Mutating a minibinder against an ImmA/IrrE family metallo-endopeptidase

Target, from Tsukamurella spumae: MLLRTDEVRSAVARAMKHHRRHTASIGGADVDAVVAAVAQSEGIKISVRDAHLPLGYYGRWLRSADGSEVFEVSTGLASRDWTIAHELGHLMLRHYVDSDERGCRVDDPFAEYQAERFAALLTSRLAVARRAPRDAVFS

Starting binder: MKPEKLSPEEALIVVLASRYSPDYKGENFKKNLEKFIREYVDPDLAEELIKLLDKFEKINDYEGFKEELLKIIEKAKKKQ

Predicted complex (target, then binder):
Amino acid sequence: MLLRTDEVRSAVARAMKHHRRHTASIGGADVDAVVAAVAQSEGIKISVRDAHLPLGYYGRWLRSADGSEVFEVSTGLASRDWTIAHELGHLMLRHYVDSDERGCRVDDPFAEYQAERFAALLTSRLAVARRAPRDAVFS
Amino acid sequence: MKPEKLSPEEALIVVLASRYSPDYKGENFKKNLEKFIREYVDPDLAEELIKLLDKFEKINDYEGFKEELLKIIEKAKKKQ
Repeated sequence: MLLRTDEVRSAVARAMKHHRRHTASIGGADVDAVVAAVAQSEGIKISVRDAHLPLGYYGRWLRSADGSEVFEVSTGLASRDWTIAHELGHLMLRHYVDSDERGCRVDDPFAEYQAERFAALLTSRLAVARRAPRDAVFS
Repeated sequence: MKPEKLSPEEALIVVLASRYSPDYKGENFKKNLEKFIREYVDPDLAEELIKLLDKFEKINDYEGFKEELLKIIEKAKKKQ
């Protein structure tokens, strides 16, 4: 019924492969550990930080001046891990837009659909490795 | 890419996903979302979804948004 999920499943599999490869050195079975593993495996810098975002925004993906990827999460957001997974989905799916060549603003509604599907599947995979996260925003 | 017409279930997911950054992803995101909906969703459903998005653009009421969205989608599923 839902179309175009093969790319999402492949992207999640790649992220989980990186996580398994670096489990001994990075540790943990949360979204932060997956981000760190992806960064190490792909030779890129990814940081996660809290930020004050405009009303109605949960997170965003930026590239800083030094070329690192930044995932910002709205302060106090109960669905932090889901939001980070959503932004990681954009990166893993190569949803590049017209800034600094890599990993910036996404204006494509279909790309948002794919990133949301990535977050759902990644979170489910991590919940099997540990306790299931409580996320009341989306299923 | 080249998505065909979206089912009501796919449209639901696109609209829910827009809640992460509808206005933040640039001033054009809202226009792009509405254009996408008009192009890939049945016209009657598309107009209801756009009206809902406009109604909730600056309202932080997830329960209300989700409730109205699900009603719109269930009605559209019965028409198909």

All structures and binding outcomes here were computed, and none was checked by experiment.

Variant 1 introduced E10W+P22E, in the binder's first helix and the following loop. The starting design had no reliable placement on the target, so neither original residue had known contacts. Predicted affinity decreased. The variant could not be placed either, leaving the drop unexplained.

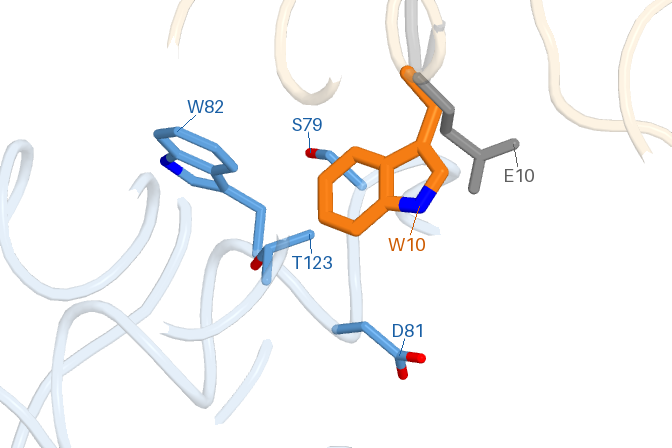
E10W near target Trp82 and Thr123, with the old binder laid onto the new pose (old side chain gray, new orange, target residues blue). The close-ups each come from a single predicted structure, whose polar contacts are dashed; the description keeps to bonds found in a majority of the models.

Variant 2, Y20K+Y62D, exchanged tyrosines in helices 1 and 4 for charged residues; neither had assignable contacts. Predicted affinity was essentially unchanged. The binding mode remained uncertain, and the starting sequence stayed the working design.

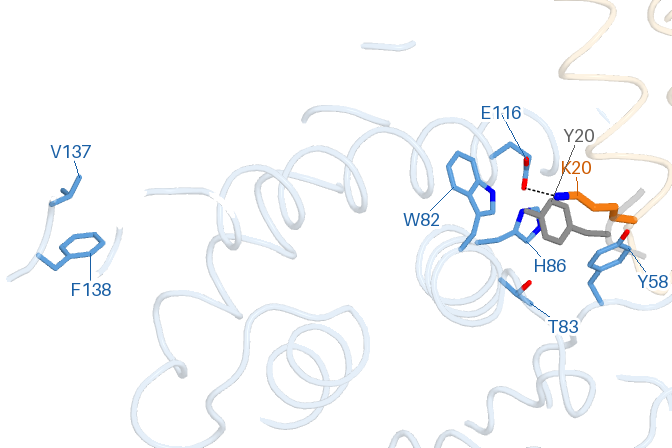
Y20K with target Tyr58, Trp82, His86 and Glu116.

Variant 3 put hydrophobic side chains into helix 1 and the loop with E10L+G26M, again at positions without known partners. This decreased predicted affinity. No dependable pose emerged to suggest why.

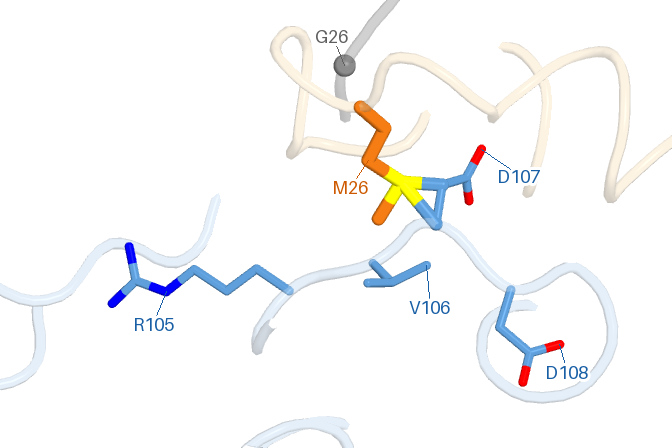
G26M beside target Arg105 through Asp108.

Variant 4, A17K+K25V, added a lysine to helix 1 and removed one from the loop, where contacts were still undefined. Predicted affinity decreased, and with the pose unresolved, neither mutation could be singled out.

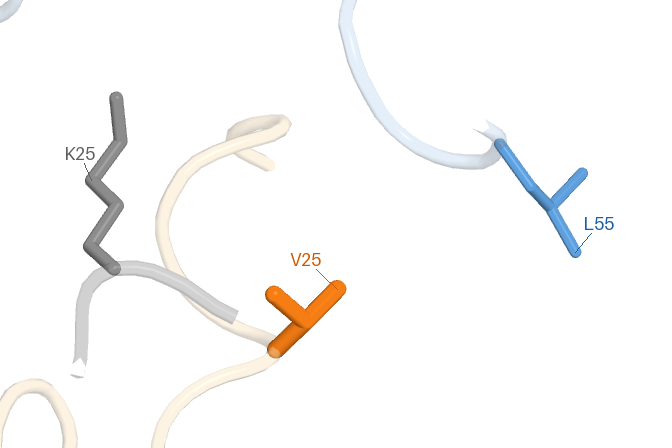
K25V near target Leu55, with the old binder laid onto the new pose.

Variant 5 was V14F alone, enlarging a helix 1 valine that had no established partner. A large increase in predicted affinity followed, along with a well-defined pose. Phe14 lay against target Pro109, Phe110 and Tyr113. Its ring probably reached across this nonpolar patch as the short valine could not, anchoring the binder. This became the working design.

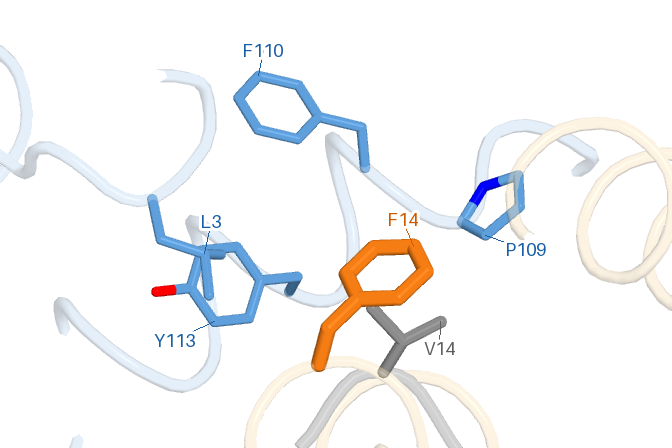
V14F with target Leu3, Pro109, Phe110 and Tyr113.

Variant 6 tested Y20K by itself. Tyr20, in helix 1 of the working design, made no consistent contact with the target. Predicted affinity decreased sharply, and the pose became uncertain. The contacts did not explain this, though the tyrosine may have supported the binder's own structure. The neutral result in variant 2 had come from a design with no defined pose to lose.

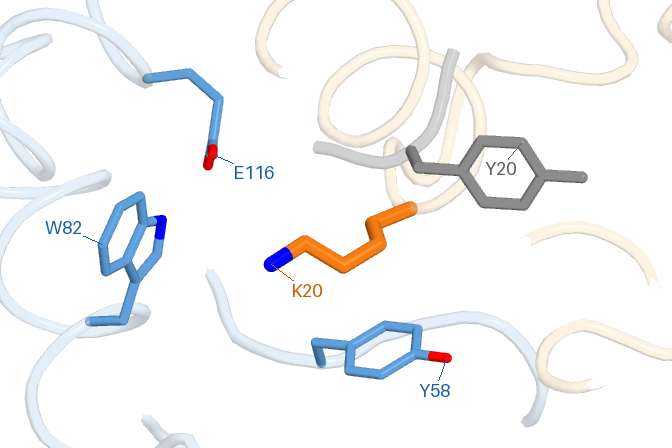
Y20K with target Tyr58, Trp82 and Glu116.

Variant 7 combined E10D+Y40L. Glu10 rested against target Leu3, while Tyr40, in helix 2, had no persistent partner. The pair greatly decreased predicted affinity and left no reliable placement. Either the shorter acid or the missing aromatic ring could have contributed.

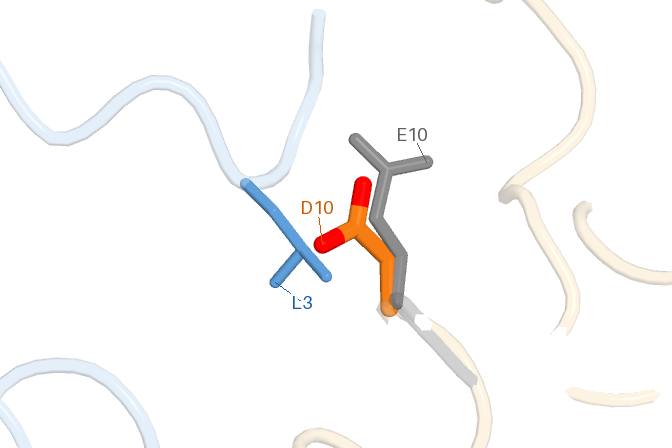
E10D near target Leu3, with the variant laid onto the earlier pose.

Variant 8, D23I+Y24F, altered the binder's loop. Asp23 hydrogen-bonded to target His86 and His90 and touched Val106 and Glu112, although its charge sat close to those of Glu87 and Glu112. Tyr24 contacted target Pro54, Tyr57 and Arg105 and formed backbone hydrogen bonds with Gly59 and Val106. Predicted affinity decreased steeply, and the defined pose disappeared. Losing the histidine bonds plausibly outweighed any relief of repulsion, but removal of the tyrosine hydroxyl was not tested separately.

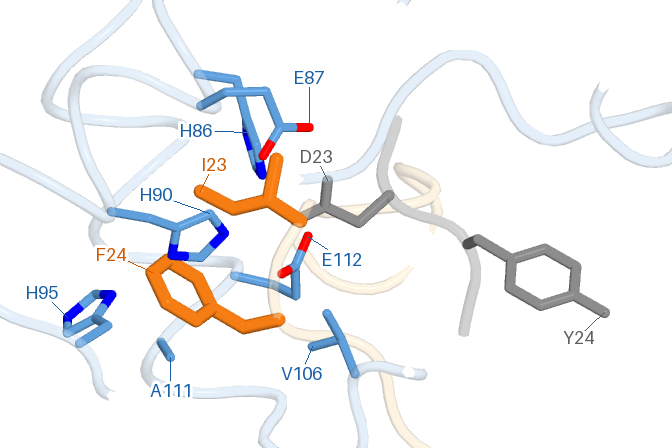
D23I+Y24F near target His86, Glu87, His90, Val106 and Glu112, with the variant laid onto the earlier pose.

Variant 9 carried K25R+L33A. Lys25 in the loop leaned on target Tyr57, and Leu33 in helix 2 on target Pro109. The result was a large decrease in predicted affinity, with no trustworthy pose. A bulkier charged group or reduced hydrophobic packing might have been responsible.

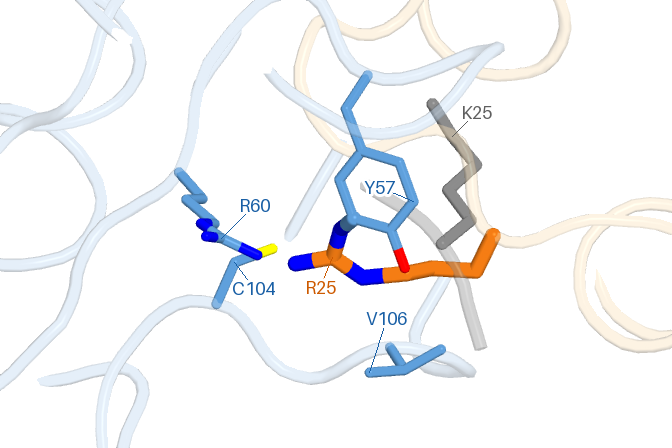
K25R with target Tyr57, Arg60 and Val106.

Variant 10 made I13M in helix 1, where Ile13 only grazed target Tyr113 and Arg117. Predicted affinity increased. Met13 touched the same pair just as lightly, so the contacts gave no clear reason, though an unbranched side chain may have fitted more easily. The working design now held V14F+I13M.

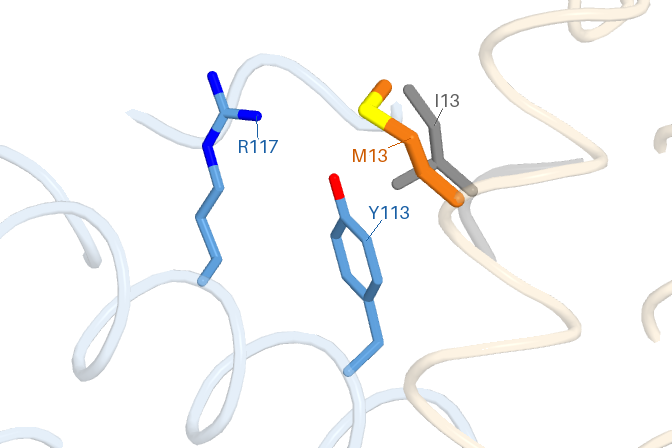
I13M with target Tyr113 and Arg117.

Variant 11 was K25N+F29K. Lys25 met target Tyr57 through packing and a backbone hydrogen bond. Phe29, in helix 2, covered target Asp107, Asp108, Pro109 and Glu112, and its backbone bonded to Asp107. Predicted affinity decreased greatly, and the binder could no longer be placed. Despite the nearby acids, lysine may have been a poor substitute for a broad ring, although K25N could also have contributed.

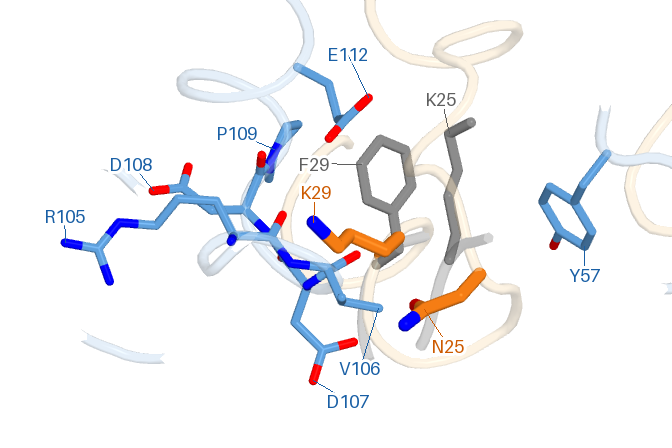
F29K+K25N near target Tyr57, Asp107, Pro109 and Glu112, with the variant laid onto the earlier pose.

Variant 12 introduced A17R, where the helix 1 alanine sat against target Glu116. There was a sharp decrease in predicted affinity, and the pose was lost. Arginine could in principle pair with that glutamate, but the helix probably lay too close to accommodate a long side chain.

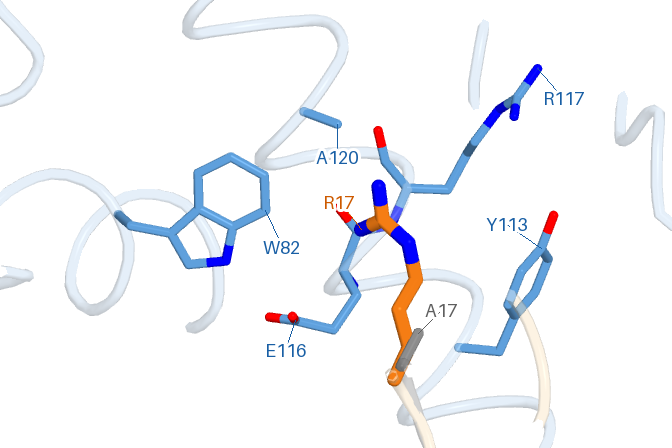
A17R near target Tyr113, Glu116 and Arg117, with the variant laid onto the earlier pose.

Variant 13, L6E, changed a residue in the binder's N-terminal loop that contacted target Leu2 and Leu3. Predicted affinity held about steady. Glu6 still touched Leu3 and hydrogen-bonded to the backbone of both leucines, while binder Tyr24, Lys25 and Phe36 lost packing against target Pro54, Tyr57 and Phe110, respectively. Gains and losses apparently balanced, and Leu6 was retained.

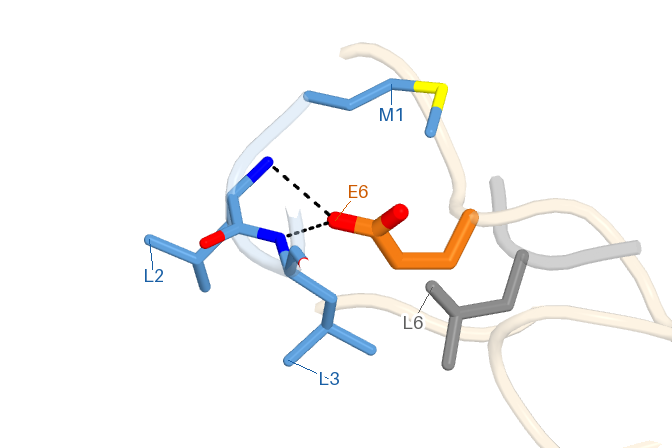
L6E with target Met1, Leu2 and Leu3.

Variant 14 tried M13L at the methionine that brushed target Tyr113 and Arg117. Little changed in predicted affinity. Leu13 lightly touched only Tyr113, suggesting that methionine's reach to Arg117 mattered little. The working design kept Met13.

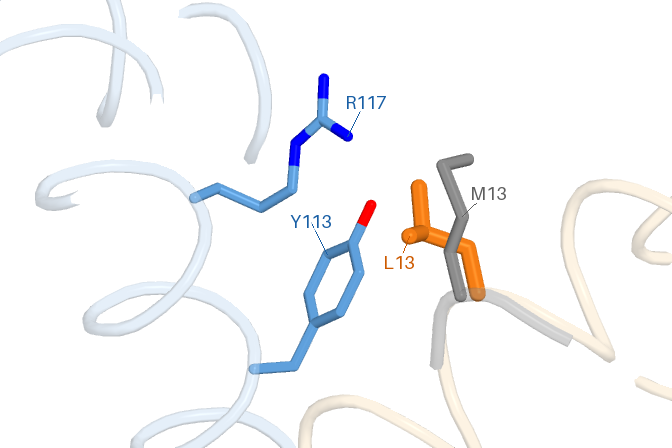
M13L with target Tyr113 and Arg117.

Variant 15, N32G, removed a helix 2 side chain that hydrogen-bonded to the backbone of target Asp107 and lay against Pro109. Predicted affinity decreased sharply, leaving no settled pose. Glycine could supply neither side-chain interaction and may also have loosened the helix.

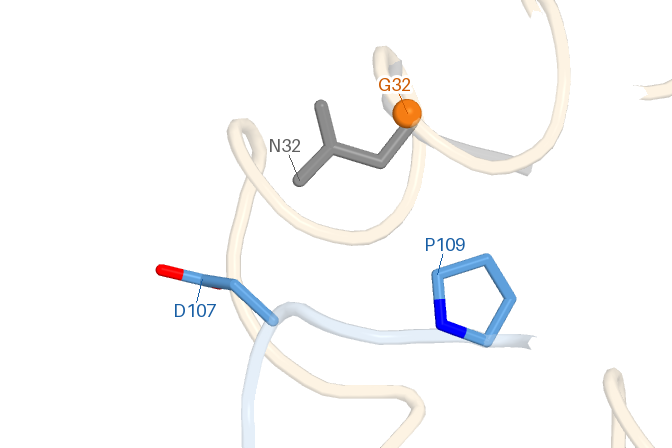
N32G near target Asp107 and Pro109, with the variant laid onto the earlier pose.

Variant 16 paired E10D+L33A, shortening the residues that touched target Leu3 and Pro109, respectively. Together they increased predicted affinity. Asp10 grazed target Tyr113, and Ala33 still reached Pro109. Binder Met13 now rested on Tyr113, and Asp23 gained a salt bridge to target Arg105. Meanwhile, binder Phe14 lost contact with target Leu3 and Phe110, as did Ser18 with Pro109.

The smaller side chains perhaps let the binder settle differently, but neither could be credited alone. Their success cast suspicion on Y40L and K25R in variants 7 and 9, although those variants also lacked Met13. Both mutations joined the working design.

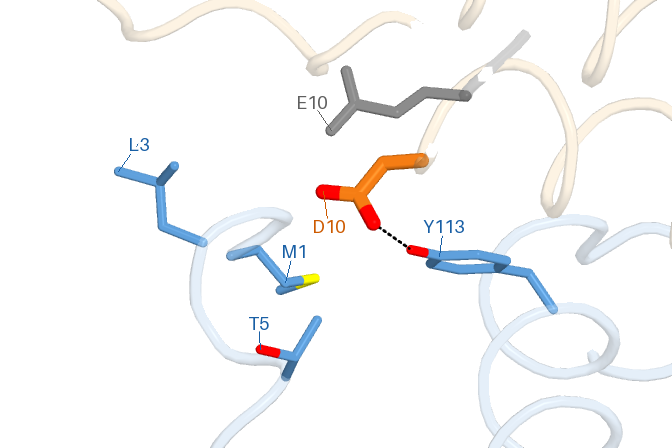
E10D with target Leu3 and Tyr113.

Variant 17 made F36L in helix 2, where the phenylalanine contacted target Phe110. Predicted affinity decreased greatly, though the pose remained defined. Leu36 touched both Pro109 and Phe110, and binder Asp23 gained a hydrogen bond to target His86. However, Asp23 lost its Arg105 salt bridge, and binder Glu27 lost its backbone bond to target Asp107. The aromatic pairing may have helped hold the loop in position from a distance.

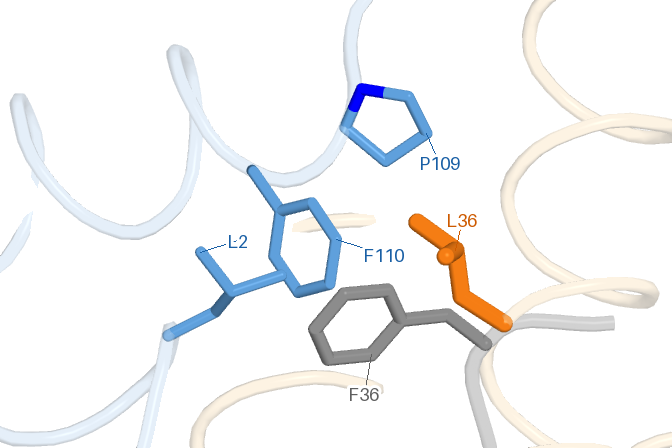
F36L with target Leu2, Pro109 and Phe110.

Variant 18 combined E4Q+A17R. Glu4, near the binder's N-terminus, had no stable partner, while Ala17 nestled against target Tyr113 and Glu116. A large decrease in predicted affinity came with loss of the pose. Crowding by arginine was the likely cause, since A17R alone had behaved similarly.

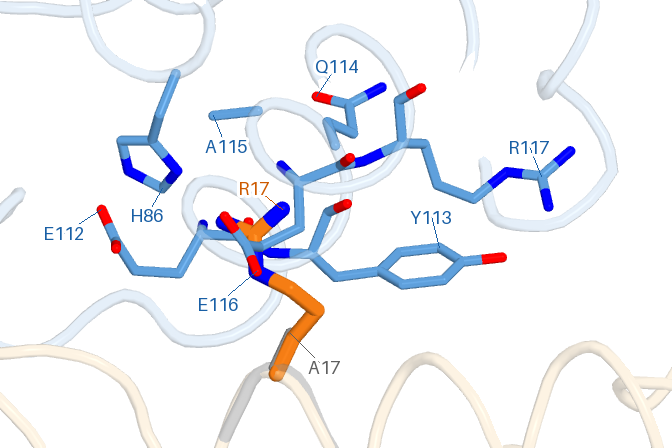
A17R near target Tyr113, Glu116 and Arg117, with the variant laid onto the earlier pose.

The best design was variant 16, carrying E10D+I13M+V14F+L33A. It had a confidently modelled interface and far higher predicted affinity than the start.

Final binder: MKPEKLSPEDALMFVLASRYSPDYKGENFKKNAEKFIREYVDPDLAEELIKLLDKFEKINDYEGFKEELLKIIEKAKKKQ

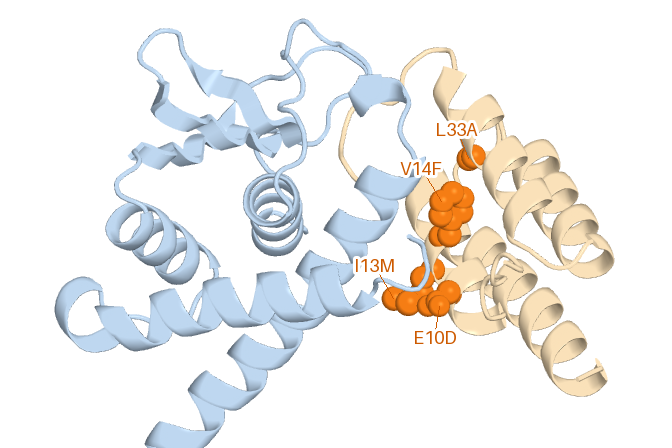
The final complex, with the target pale blue, the binder pale orange and the mutated side chains as orange spheres.

For this target, the predictions favor nonpolar coverage of Pro109, Phe110 and Tyr113. On the binder, that means aromatic rings at positions 14 and 36, probably another at 29, and methionine or leucine at 13. Alanine suited the close approach of position 17 to target Tyr113 and Glu116, while Asp10 and Ala33 helped as a pair.

The predictions also favor preserving the polar contacts of the binder's loop and early helix 2. Asp23 engaged target His90 and Arg105, and Ser21 bonded to Glu112. The backbones of binder Pro22 and Gly26 paired with target Tyr58, Gly59 and Val106, while binder residues 27 to 29 and Asn32 bonded to target Asp107. Changes to avoid include arginine at binder position 17, glycine at 32, leucine at 36 and lysine at 20, even though Tyr20 showed no lasting target contact. Mutations at 23 to 25, 29 and 40 also warrant caution, although they were tested only in pairs.